Engineer: The target is the PsbP C-terminal domain-containing protein from Termititenax.

Target sequence: MKKLTVLILPLLCVAMANWNGNRWEDGRYPFSLEVPGHWQAYMDNHRHRVYAGRGDEATEVYVDVWPANKRTAEDMAKAQLRAYDSWQYRAGAYLDGSERRGADSAFNVLYERAVLKRTTAKAVKVIVQEGYFVKGDNIYVLTVSTDSDSWPTVKKEVLQVWNSFKLR

Starting minibinder: YSPRTKQIFRLISEMRGLPRQLAYLMSEEDVADDDEPEQVRRDREREMRRLERQIAAVSDKIQALL

In silico complex, binder last:
Amino acid sequence: MKKLTVLILPLLCVAMANWNGNRWEDGRYPFSLEVPGHWQAYMDNHRHRVYAGRGDEATEVYVDVWPANKRTAEDMAKAQLRAYDSWQYRAGAYLDGSERRGADSAFNVLYERAVLKRTTAKAVKVIVQEGYFVKGDNIYVLTVSTDSDSWPTVKKEVLQVWNSFKLR
Amino acid sequence: YSPRTKQIFRLISEMRGLPRQLAYLMSEEDVADDDEPEQVRRDREREMRRLERQIAAVSDKIQALL
């Protein structure tokens, strides 16, 4: 009883302290993010520093924090492109180029496909935008993804979330 | 979307972490010092092969749903 009560209270306080309406202001790391109010935002059980989903089960945003250990953002973005080349379900997949934003940043646009080897021309397709930002000892990874069929409908919201990310 | 399609989206999202772990190790190779111990290099290569096997196994799971 006592342990359960203590565990519940700290988790609730952390979640409330970091969200102010549509805005996540991280309490430990120097980043912030904004999502539309109808997205479902919450801390995801140690998988991501921040997670929010649109509720359509294919559109989501998250932030991860990893040690930089001498890497630049470009090192990570390029390595990610190479790692995706090994994913055997990307028939016809391509990785779009990168661009810089700020001091040490790089970006990928990816198209993920899941295609049965020999049985269908149709695929489950997801568009992924990845931002890599190095500051101090950390790499910050911003990921926004949605399925290709939803993209025309959600593009404005997705780009608003993408452009709201700040690293101070 | 159908329940099967939703499950595929979820698996793709959950699996995305494996290529990222592999990329982190590949980028370590890119910045490794010339005097890196051989055992460290061999351990990294072993872990990379392990991740590649995990990616293949999860890919098979996704294929079973398609």

Analyst: Every structure and binding outcome discussed here is a computational prediction, not a measurement.

Engineer: Does the M26Y variant bind the target less or more avidly than the starting design?

Analyst: Less avidly, by prediction. Binder M26, on helix 1, lies against target R82 and A83, and with tyrosine there the binder has no reliable placement. A flexible side chain may suit this helical surface better than a rigid ring.

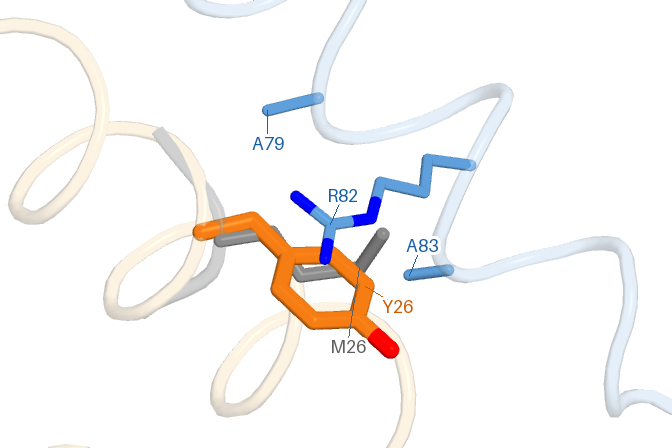
M26Y is shown with the old side chain in gray, the new one in orange, and target A79, R82 and A83 in blue. These views use one predicted model apiece and draw its polar contacts as dashes; the text goes by what most predictions agree on, which may be fewer bonds.

Engineer: Would ordering G17D give me a better binder than I have now?

Analyst: Yes, a better predicted binder, and it becomes the working design. The glycine on helix 1 makes no lasting contact, whereas aspartate just reaches target R47. A negative charge near that arginine plausibly helps, although the contact is marginal.

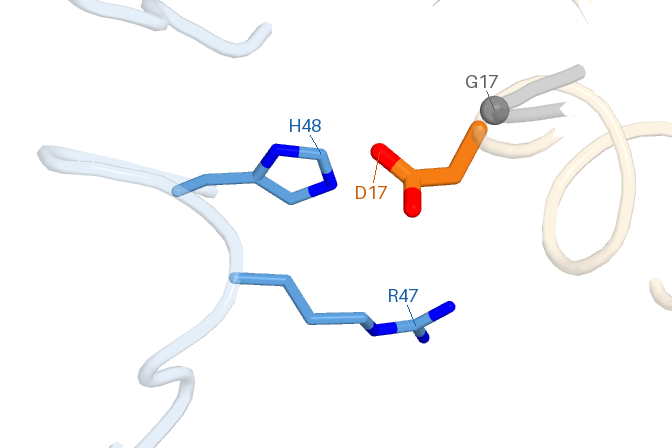
G17D is shown beside target R47 and H48.

Engineer: Does F9L improve complementarity at the interface?

Analyst: No, predicted binding worsens. Binder F9, on helix 1, rests on a patch formed by target A58, V124, V126 and D147. Leucine only grazes the same residues, which suggests that it takes the broad aromatic ring to cover them.

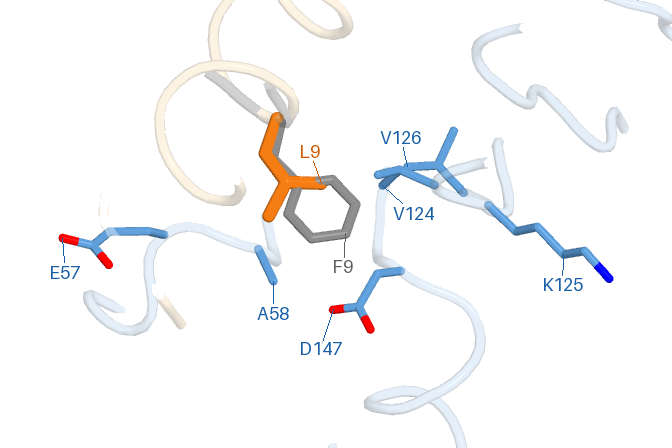
F9L is shown among target E57, A58, V124, V126 and D147.

Engineer: Does E14A/A23Q bind less or more avidly than the working design?

Analyst: Far less avidly, as modelled. On helix 1, position 14 has no consistent contact either way. Binder A23 sits against target A79 and Q80, and glutamine extends to target W66, M76 and Y132, hydrogen bonding to Y132 and the M76 backbone. But the binder shifts. Despite new contacts elsewhere, its R20 loses a salt bridge to target D64, and both R20 and the P19 backbone lose hydrogen bonds to target Q80. Crowding at 23 is the likely cause, though neither change is isolated.

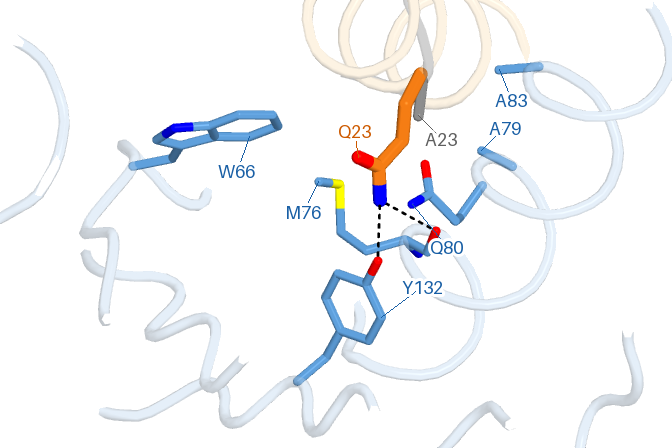
A23Q is shown with target W66, M76, A79, Q80 and Y132.

Engineer: Would R16V/Q63R be a better binder to order?

Analyst: No, it is expected to be a worse one. Binder R16, on helix 1, forms salt bridges with target E60 and E112 and leans on Y62. Valine is short and uncharged, and only brushes its target neighbours. On helix 2, Q63 has no steady partner, while arginine hydrogen bonds to target Q88. That gain probably fails to repay the lost charge pairing.

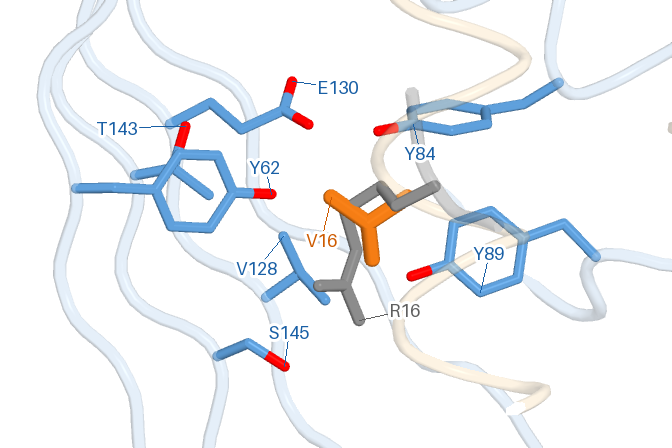
R16V is shown near target Y62, Y84, Y89 and T143.

Engineer: Does R20D/L66N improve the fit to the target?

Analyst: No, computed binding worsens greatly. Binder R20, on helix 1, forms salt bridges with target D64 and E130, hydrogen bonds to Q80 and lies against W66 and V141. Binder L66, in the terminal loop, touches target A114, V115 and L116. The variant cannot be placed with confidence. Aspartate would face like charges and asparagine would give up hydrophobic contact, so either or both may be responsible.

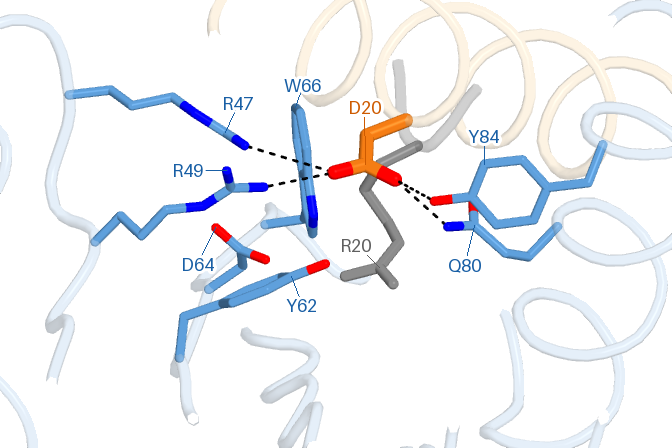
R20D is shown with target R47, R49, D64, W66 and Q80.

Engineer: Is A23G/M26Y a less or more avid binder than the working design?

Analyst: Far less avid, the predictions say. Glycine scarcely reaches target A79 and Q80, where alanine sits snugly. Tyrosine here keeps methionine's contacts with target R82 and A83, while binder L66 loses target A114. The drop is larger than for M26Y alone on the starting design, so glycine probably adds harm by removing a methyl group and loosening the helix.

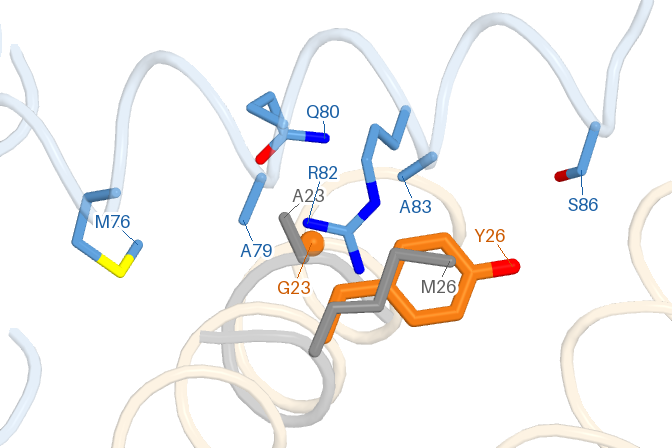
A23G/M26Y is shown against target A79, Q80, R82 and A83.

Engineer: Would ordering S59F get me a better binder?

Analyst: Yes, a better one by prediction, so S59F joins G17D in the working design. Serine on helix 2 only skims target W87 and Q88, while phenylalanine settles against target W87 and A114. Binder L66 loses its contact with A114, and binder F9 gains one with target E57. Covering the tryptophan with a large nonpolar ring is the likely benefit.

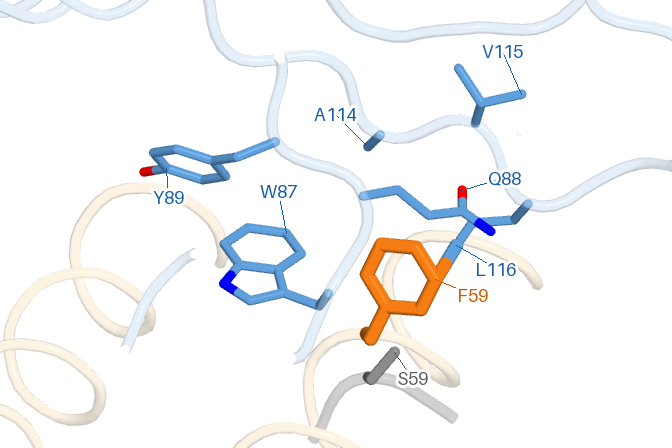
S59F is shown beside target W87, Q88, Y89 and A114.

Engineer: Does S27Y make the interface more complementary?

Analyst: No, predicted binding worsens sharply. Binder S27, on helix 1, nestles against target R71 and hydrogen bonds to it. No dependable bound arrangement emerges with tyrosine. It keeps a hydroxyl, but at the end of a ring that is probably too large for this spot.

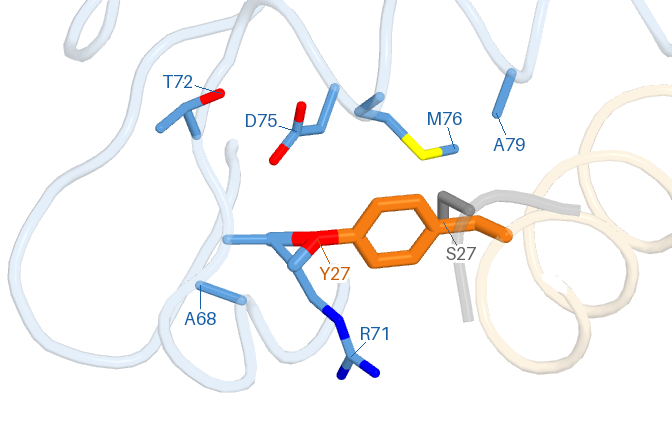
S27Y is shown near target R71, D75, M76 and A79.

Engineer: Does V31A/L66Y bind less or more avidly than the working design?

Analyst: Less avidly, as computed. Binder V31, on helix 1, lightly touches target N69, K70 and D75, and alanine loses those contacts. Binder L66 meets target L116 and makes a backbone hydrogen bond to K122, whereas tyrosine touches both without that bond. The salt bridge from binder D33 to target K70 also disappears. These losses may explain the decline, but the two changes cannot be separated.

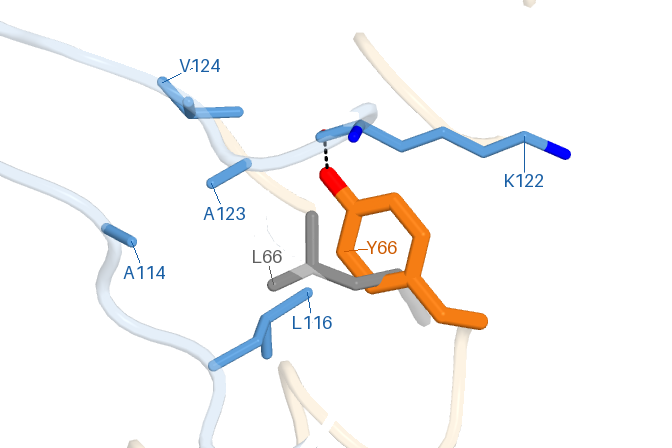
L66Y is shown with target L116, K122 and V124.

Engineer: Would I get a better binder by ordering Y1M/P19L?

Analyst: Yes, a better predicted binder, and both changes enter the working design. Binder Y1, in the opening loop, touches target D56 and hydrogen bonds to S150, while methionine merely grazes target A58. On helix 1, leucine keeps proline's backbone hydrogen bond to target Q80 and its contact with Y84, and adds A83 and W87. Elsewhere, binder F9 gains target V126 and binder Q63 gains a backbone hydrogen bond to target K117. Against that, binder L22 loses target A83, and binder R4 approaches the like charge of target K122. Leucine's wider hydrophobic contact and greater ease in a helix could explain the gain, but it is not tried alone.

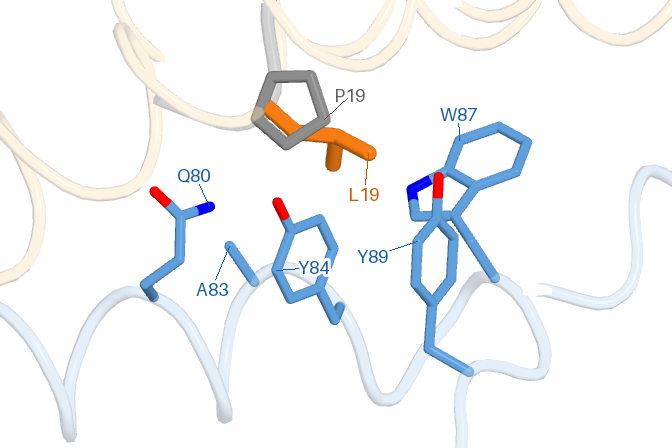
P19L is shown among target Q80, A83, Y84 and W87.

Engineer: Does E28K improve complementarity with the target?

Analyst: No, modelled binding becomes far worse. Binder E28, on helix 1, lies alongside target R71, and the lysine variant has no trustworthy placement. Reversing the charge presumably sets up repulsion with that arginine.

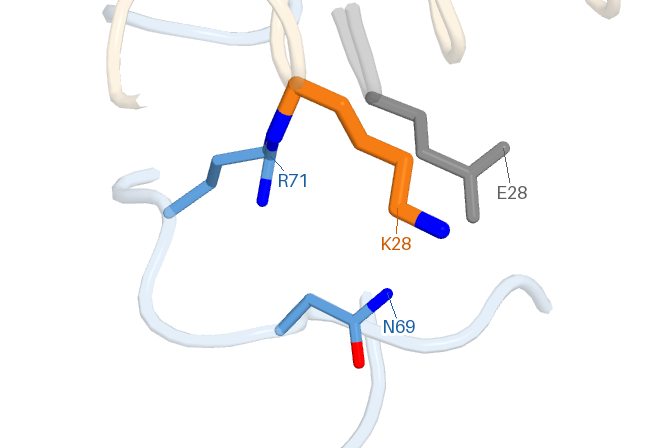
E28K is shown beside target N69 and R71.

Engineer: Does A23I/S27K hold the target less or more avidly than the working design?

Analyst: Far less avidly, by prediction. Binder A23 touches target Q80, and binder S27 touches target M76 and hydrogen bonds to R71. With both replaced, the binder's position is uncertain. Isoleucine may crowd the target helix and lysine may repel R71, but this trial cannot apportion the harm.

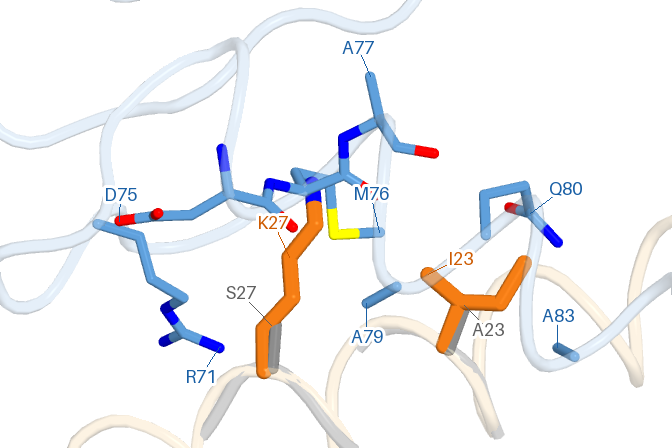
A23I/S27K is laid onto the earlier design's pose, with target R71, M76, A79 and Q80.

Engineer: Would ordering M26L give me a better binder?

Analyst: No, an equivalent one is predicted, so M26 stays. Leucine contacts target R82 and A83 just as methionine does, and binder L22 regains target A83. Either aliphatic side chain seems to serve here, where tyrosine fares worse.

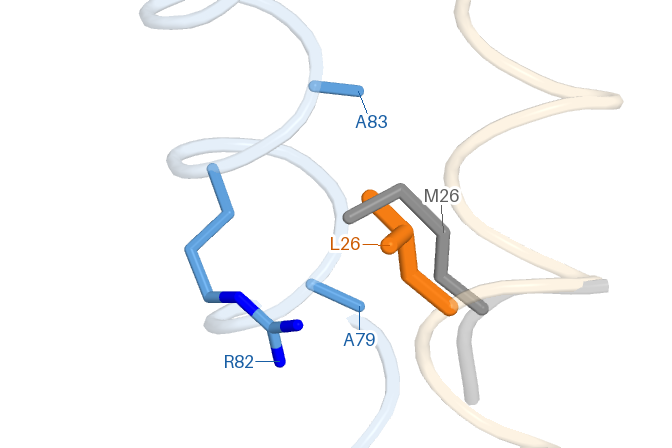
M26L is shown against target A79, R82 and A83.

Engineer: Does D30Q improve the match at the interface?

Analyst: No, computed binding is essentially unchanged, and D30 stays. This helix 1 aspartate forms a salt bridge with target R82, which glutamine replaces with a hydrogen bond. A neutral polar partner appears to be enough.

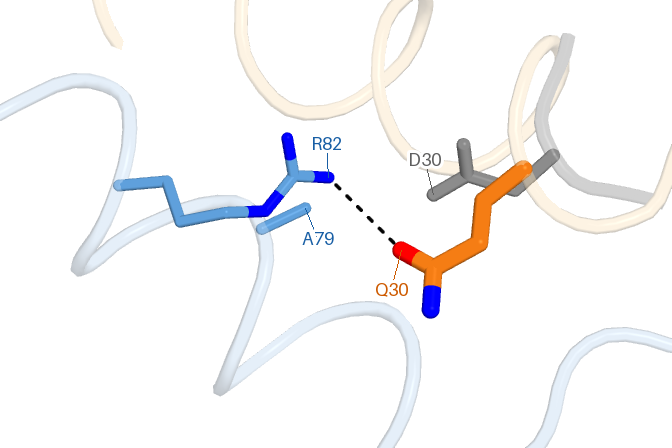
D30Q is shown near target A79 and R82.

Engineer: Does A23N bind less or more avidly than the working design?

Analyst: Far less avidly, as modelled. Alanine simply touches target Q80. Asparagine contacts target A79 and Q80 and hydrogen bonds to Q80 and the M76 backbone. However, binder R20 and the L19 backbone lose their own hydrogen bonds to Q80, and binder F9 loses target A58. As with glutamine, new bonds at 23 seem to come at the neighbours' expense, and here the change stands alone.

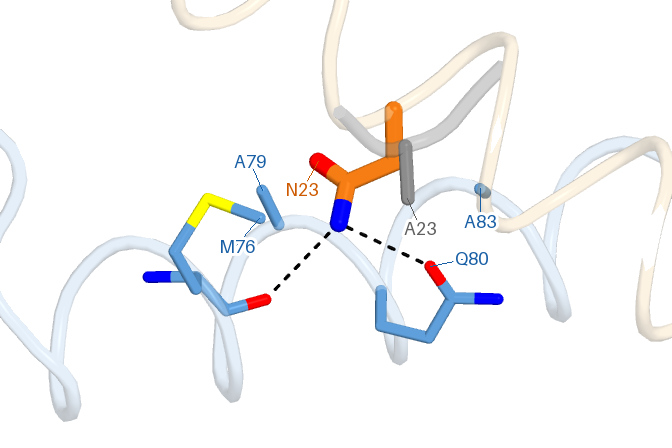
A23N is shown with target M76, A79, Q80 and A83.

Engineer: Would I8Y be a better binder to order?

Analyst: No, it is expected to be equivalent, so I8 stays. This helix 1 isoleucine rests on target V124, and tyrosine also reaches target A114 and L116. Binder R4 leaves target K122 for L116 and K117, but binder I12 loses target V124 and binder Q63 loses its backbone hydrogen bond to target K117. The gains and losses may cancel.

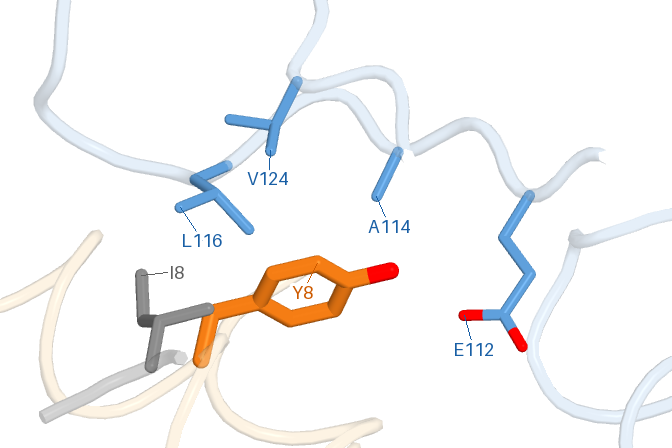
I8Y is shown beside target A114, L116 and V124.

Engineer: Which design is best overall?

Analyst: The one carrying Y1M/G17D/P19L/S59F. It is predicted to bind far better than the starting design, and its interface is modelled with confidence.

Final sequence: MSPRTKQIFRLISEMRDLLRQLAYLMSEEDVADDDEPEQVRRDREREMRRLERQIAAVFDKIQALL

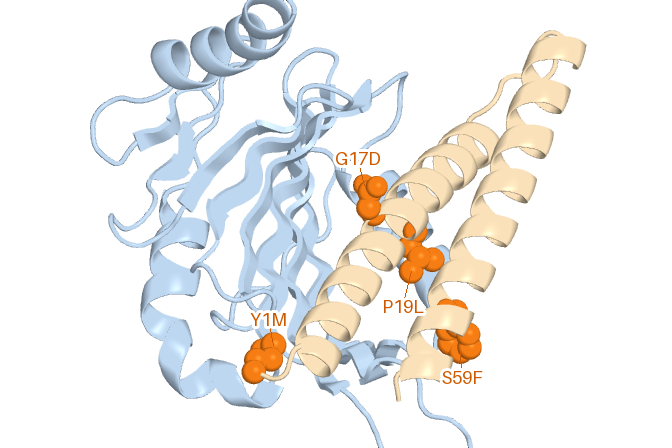
The whole final complex is shown with the target in pale blue, the binder in pale orange, and the side chains that differ from the start as orange spheres.

Engineer: What does this target want from a binder?

Analyst: The predictions favor matched charges along helix 1. In the final design, binder R20 pairs with target D64 and E130, binder D17 pairs with target R47 and R49, and binder E28 lies against target R71. Arginine at binder position 16 also looks worth keeping, though both it and R20 are replaced only alongside other changes.

They also favor large nonpolar side chains on the hydrophobic patches: binder F9 over target V124 and V126, and binder F59 and probably L19 around target W87. Binder Y24 contacts target W66, P67, R71 and M76, but no trial tests it.

Where helix 1 runs close to the target, the predictions favor small residues, with alanine at binder position 23 and serine at 27. Every variant replacing either fares far worse, including the one with glycine at 23. There is more freedom elsewhere on the binder, with methionine or leucine at 26, aspartate or glutamine at 30, and isoleucine or tyrosine at 8.

The predictions argue against bulk at 23 or 27, tyrosine at 26, shrinking F9 to leucine, and reversing the charge at 28 or probably 20. They also warn against adding hydrogen bonds that displace those the binder already makes to target Q80.